Side chain swaps in a minibinder against a lipoyl-binding domain

A phenylalanine on a loop between two strands marks this site on a lipoyl-binding domain-containing protein from Verrucomicrobiota. The binder is a helical miniprotein of 89 residues. All structures and binding outcomes here are computed predictions, not measurements.

Target sequence: MASADTTLLFKRSQFATRLPLDCSYNPSHFWARQDKDGMWRVGFTKFATRMLGDMVDHDFEAKPGTAIEPGQILGWVEGFKAISDVYGFCSGAFVGVNSALQNNISLINKKPYADGWLYEARGTLDDKCVDAHGYAAILNQTIDKMLEQQEAQKSADIE

Starting binder: LFELLKEIRRGAGINSIMGDFEDIDGEPDTIEFFEVAKEFMRKIRKEKPKNLEEFLKLFNEFVEKAKEKGLNKLLKKFLNALEFYIKNQ

Each mutant is compared with its parent, the best design so far, and every swap is in the binder.

Is binding impaired by G19E? Yes, it is predicted to be severely impaired. Binder Gly19, in helix 2, only brushes the target's Gln149 and Gln150, and with glutamate there the binder cannot be placed reliably. The spot may lack room for a long, charged side chain.

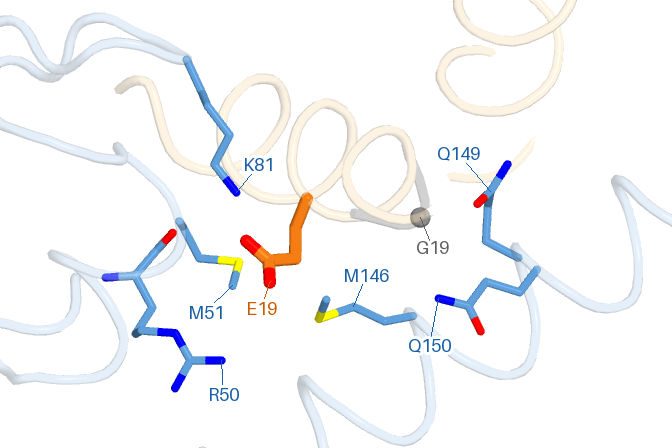
G19E overlaid on the parent's pose, with the old residue gray, the new one orange, and target residues including Met146, Gln149 and Gln150 blue. These views use one predicted model apiece and draw its polar contacts as dashes; the discussion ignores those that don't recur across predictions.

Does K38R weaken or strengthen the grip on the target? It greatly weakens the modelled grip. From helix 3, binder Lys38 lies against target Glu78, Lys81, Ala82 and Ile83, pairs its charge with Glu78, and hydrogen-bonds to the backbone of Gly79 and Phe80. Arginine keeps the charge but yields no trustworthy complex, suggesting that its broad, flat tip fits this loop poorly.

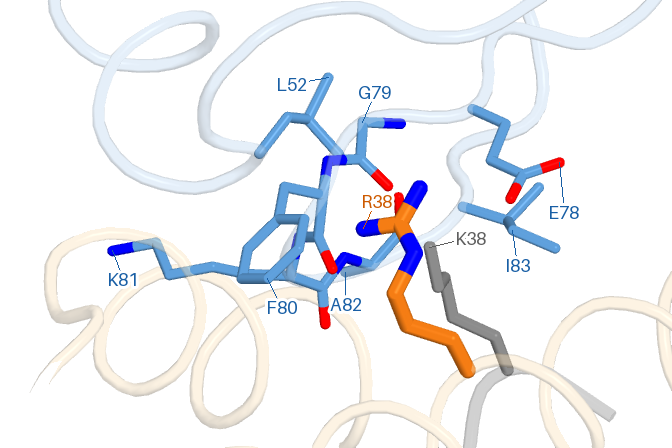
K38R overlaid on the parent's pose, beside target Glu78 through Ile83.

Can F21V be regarded as beneficial? No, it is predicted to be inconsequential, and the parent stays. Binder Phe21, in helix 2, rests on target Met146, whereas valine has no lasting partner. Contacts shift elsewhere, with binder Tyr85 and Asn88 reaching target Gln149 and Lys145, which may offset the loss.

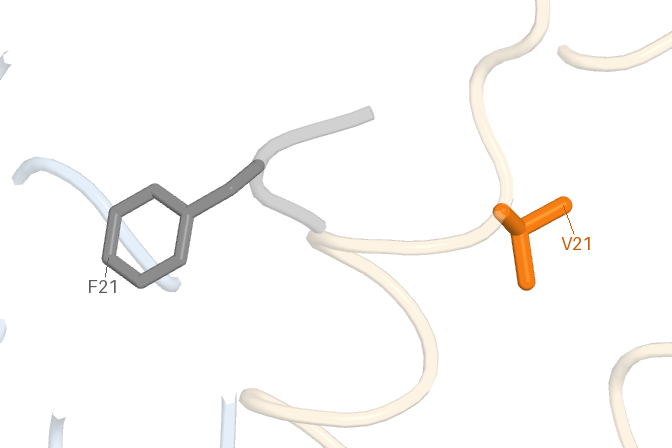
F21V, with the parent overlaid on the new pose and no target residue close enough to draw.

Does E22D impair binding? No, predicted binding is preserved, though the swap is not kept. In this binder loop, neither glutamate nor the shorter aspartate holds a steady contact with the target.

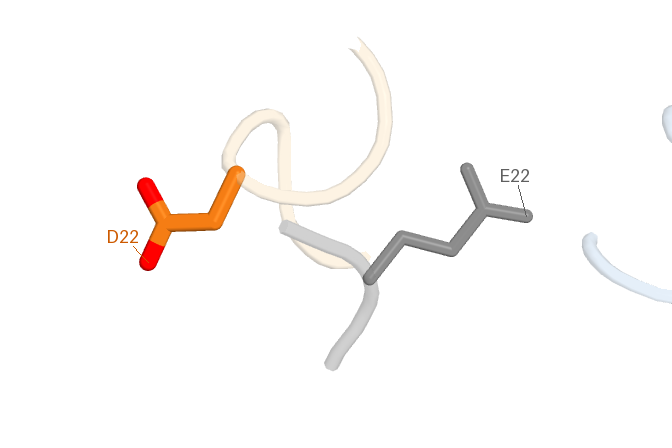
E22D, with the parent overlaid on the new pose and no target residue in range.

Do I17M and F21N together tighten or loosen the grip? They loosen it sharply in the prediction, leaving no dependable pose. In the parent's helix 2, Ile17 grazes target Gln149 and Phe21 covers target Met146. Valine is tolerated at position 21, so the lost ring alone is an unlikely cause. The polar asparagine, the methionine or their combination could be responsible.

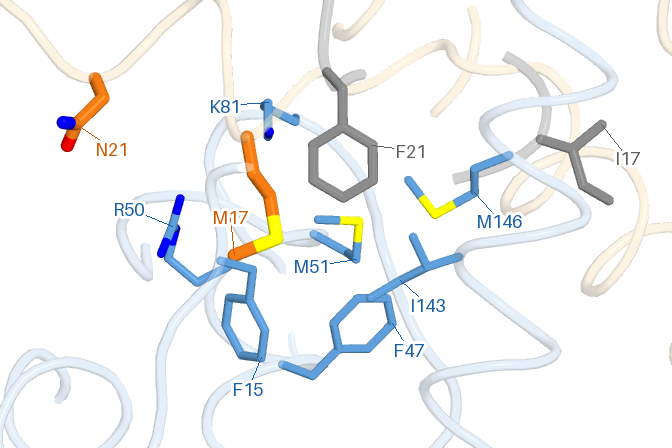
I17M and F21N overlaid on the parent's pose, near target Arg50, Met51 and Met146.

Is D25E beneficial for engaging the target? Yes, it is computed to be, and this mutant becomes the parent. Neither aspartate nor glutamate at this binder loop position touches the target consistently here, so the contacts do not explain the gain.

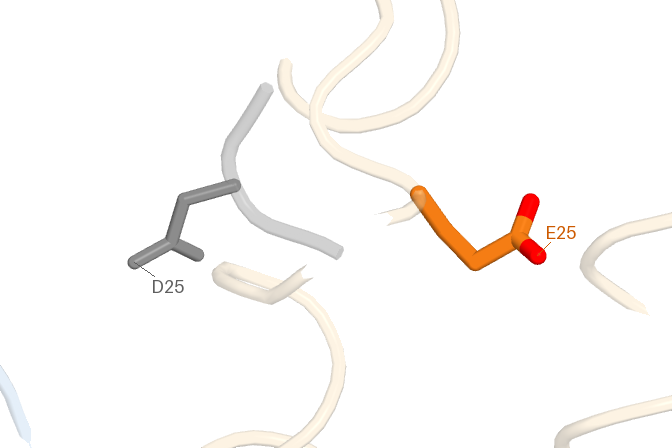
D25E, with the parent overlaid on the new pose and no target residue near enough to show.

Is binding impaired by R9F with K38R? Yes, predicted binding suffers. In binder helix 1, Arg9 trades a salt bridge with target Asp85 for phenylalanine's faint touch on Ile83. Binder Arg38 still holds target Glu78 and Phe80 but loses lysine's contacts with Gly79, Lys81, Ala82 and Ile83. Since K38R is harmful alone, it is the likelier culprit.

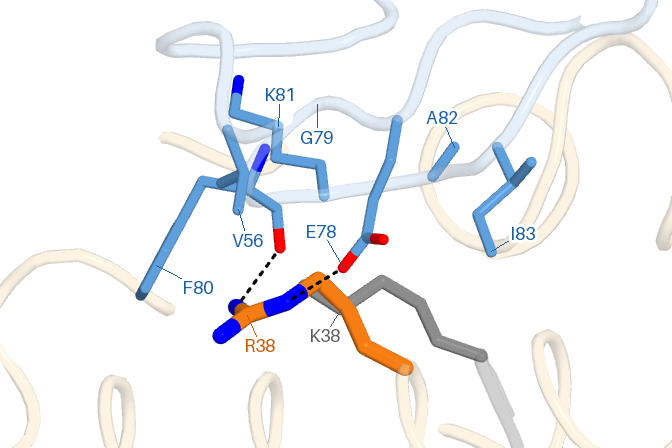
K38R beside target Glu78, Gly79, Phe80 and their neighbors.

Does M41I weaken or strengthen the grip? It weakens the computed grip. Binder Met41, in helix 3, spans target Ala82 and Ile83, while isoleucine meets only Ile83. A shorter side chain that branches near the backbone probably reaches less well, and it adds no contact in return.

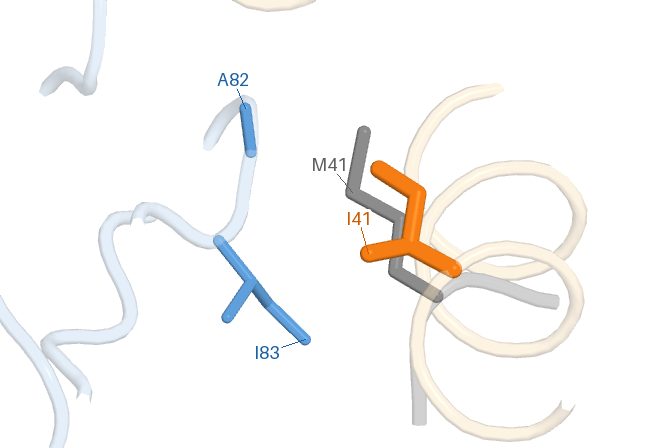
M41I next to target Ala82 and Ile83.

Can I14F with N15M be counted as beneficial? Yes, the prediction improves, and both helix 2 swaps are carried forward. Binder position 14 has no stable target contact before or after. Binder Asn15 only skims the surface, whereas methionine settles against target Met51, Lys81 and Ala82, and nearby binder Ala12 gains target Ala48. Better hydrophobic packing is a plausible reason, although neither swap is tested alone here.

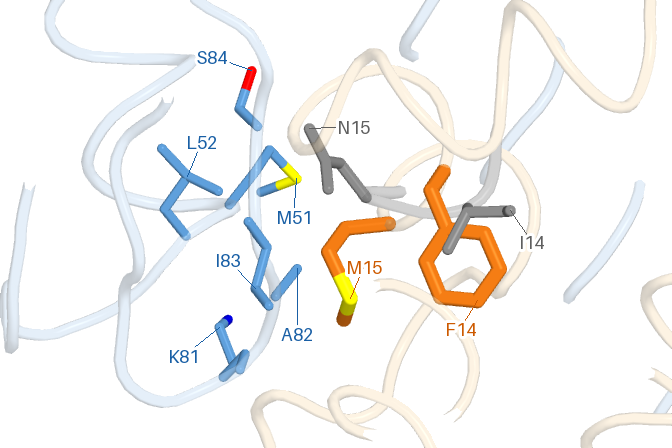
N15M and I14F, with target residues including Met51, Lys81 and Ala82.

Does E22Q harm binding? No, modelled binding is about the same, and the parent stays. In this parent, loop residue Glu22 forms a salt bridge with target Arg50, while neutral glutamine merely grazes target Lys81. The bridge seems to add little, as is common for charge pairs exposed to water.

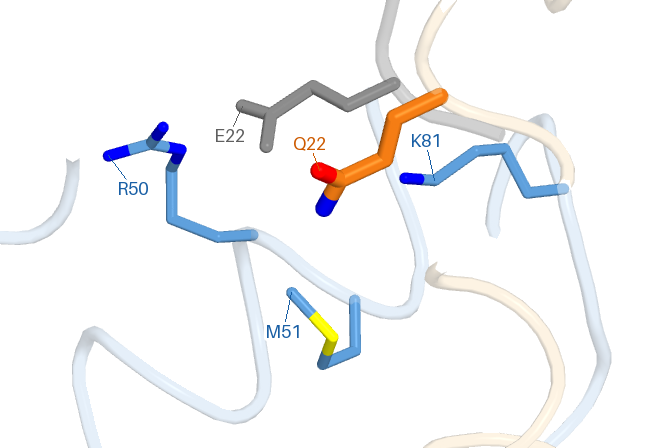
E22Q near target Arg50, Met51 and Lys81.

Does D20Q loosen or tighten the grip? It tightens the predicted grip and is kept. Binder Asp20, in helix 2, touches and hydrogen-bonds to target Gln150, and glutamine makes these contacts with Gln149. The longer, neutral amide may suit this glutamine-rich helix better. Contacts also rearrange around binder helix 1, where Arg10 gains a bond to the backbone of target Gly71 and Arg9 loses its backbone bond to target Asp85, so the benefit need not be purely local.

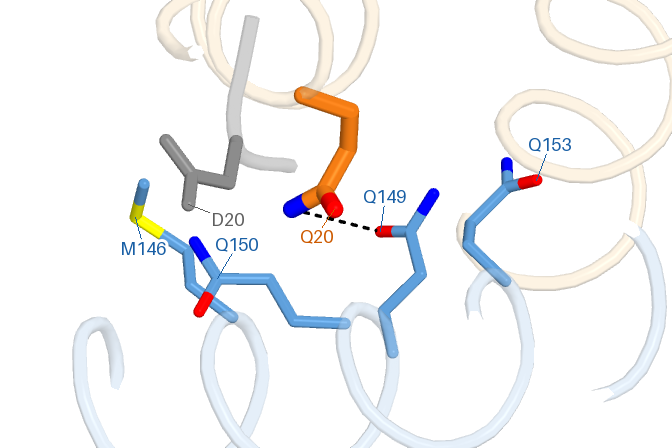
D20Q beside target Met146, Gln149, Gln150 and Gln153.

Are M15K and M41A together beneficial? No, they are predicted to be detrimental. Binder Met15 now sits among target Phe44, Ala48, Met51 and Leu52. Lysine exchanges Phe44 and Leu52 for His29 and Phe47, bringing a charge into largely oily surroundings. Binder Ala41 keeps target Ile83 but loses Ala82, and binder Gln20 loses its bond to target Gln149. Either swap could account for the decline.

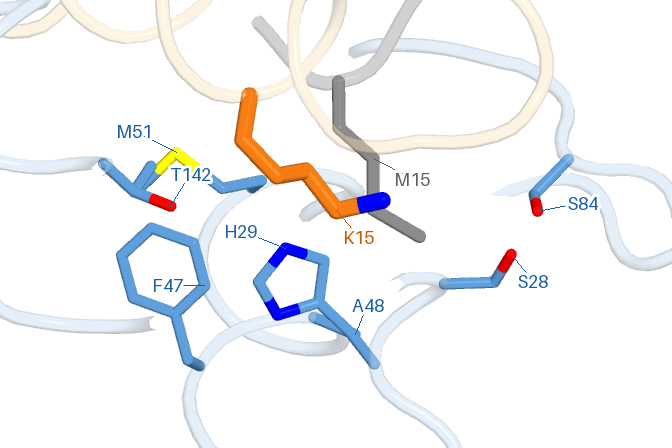
M15K among target His29, Phe47, Ala48 and Met51.

Is binding impaired by R10K? No, it is expected to be preserved, and the parent retains arginine. At this position in binder helix 1, both residues lean on target Tyr87 and share a backbone hydrogen bond with it. Lysine drops the bond to target Gly71, which therefore appears dispensable.

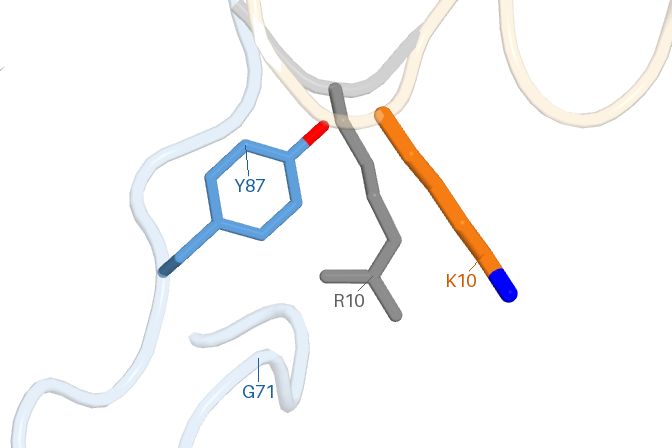
R10K with target Gly71 and Tyr87.

Does M41Q weaken or strengthen the grip? It strengthens the modelled grip, giving a new parent. Like isoleucine and alanine, binder Gln41 touches target Ile83 without Ala82, but it also hydrogen-bonds to the Ile83 backbone. Losing Ala82 is thus not decisive in itself. Glutamine probably succeeds by combining methionine's reach with a polar tip suited to the strand's backbone.

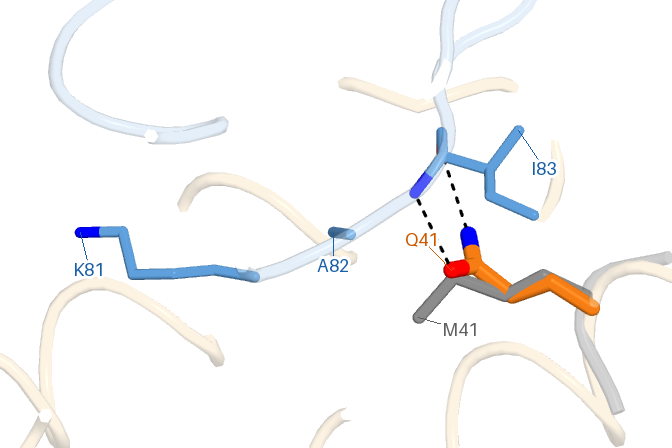
M41Q beside target Lys81, Ala82 and Ile83.

Can R9F with F14I be regarded as beneficial? Yes, predicted engagement improves, and both are kept. Binder Phe9 gives up arginine's salt bridge with target Asp85 and only brushes Ile83, but binder Arg10 takes over Asp85 with a salt bridge and a bond between backbones. Binder position 14, isoleucine again, now rests on target Ala82, where phenylalanine had no steady partner. Either change may help, and their shares cannot be separated.

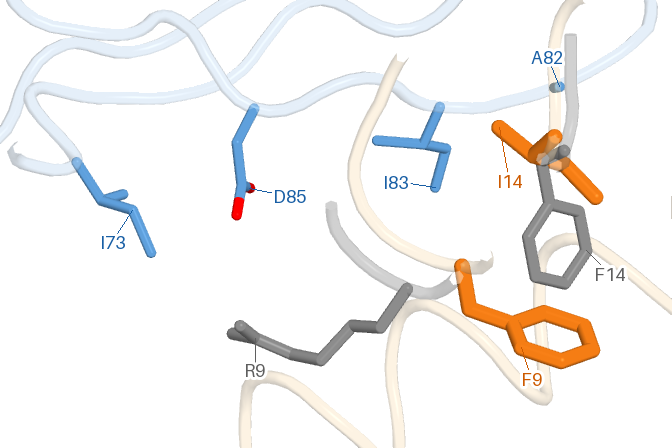
F14I and R9F near target Ile73, Ala82, Ile83 and Asp85.

This last mutant is the best overall, ranking far above the start with a confidently predicted interface. It carries R9F, N15M, D20Q, D25E and M41Q.

Final binder: LFELLKEIFRGAGIMSIMGQFEDIEGEPDTIEFFEVAKEFQRKIRKEKPKNLEEFLKLFNEFVEKAKEKGLNKLLKKFLNALEFYIKNQ

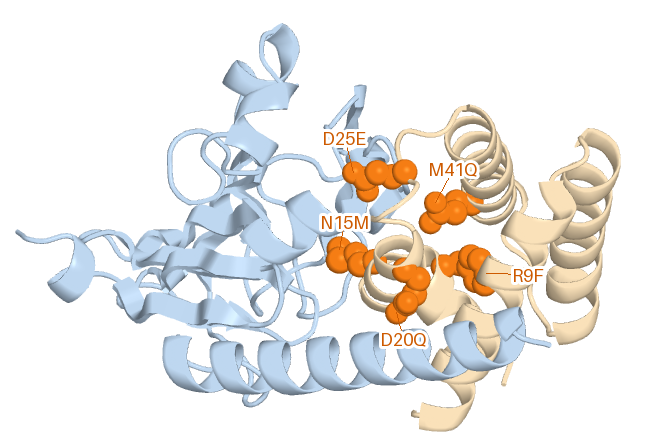
The final complex, with the target pale blue, the binder pale orange, and side chains that differ from the start as orange spheres.

What does this target want from a binder? The predictions favor close complementarity to the target stretch from Glu78 to Ile83. Binder position 38 calls for lysine, whose compact charged tip serves both the acid and the loop backbone. Position 41 does best with glutamine, long enough to bond to the backbone of target Ile83. Around them, binder Ile31 and Phe34 cover target Phe80 and binder Arg42 pairs with target Glu78, though no swap tests these.

In binder helix 2, the predictions favor a flexible hydrophobic side chain at 15 for the patch around target Met51, glycine at 19, and glutamine at 20 facing target Gln149. Binder Arg10 holds target Asp85 when Phe9 and Ile14 are present. Glutamate is preferred at binder position 25 and pairs with target Lys81 in the final model, while position 22 tolerates conservative swaps.

The predictions disfavor arginine at binder position 38, glutamate at 19 and isoleucine at 41, along with the pairs I17M with F21N and M15K with M41A. Where the fit is close, keeping a side chain's charge or oiliness appears insufficient unless its length and shape also suit the target.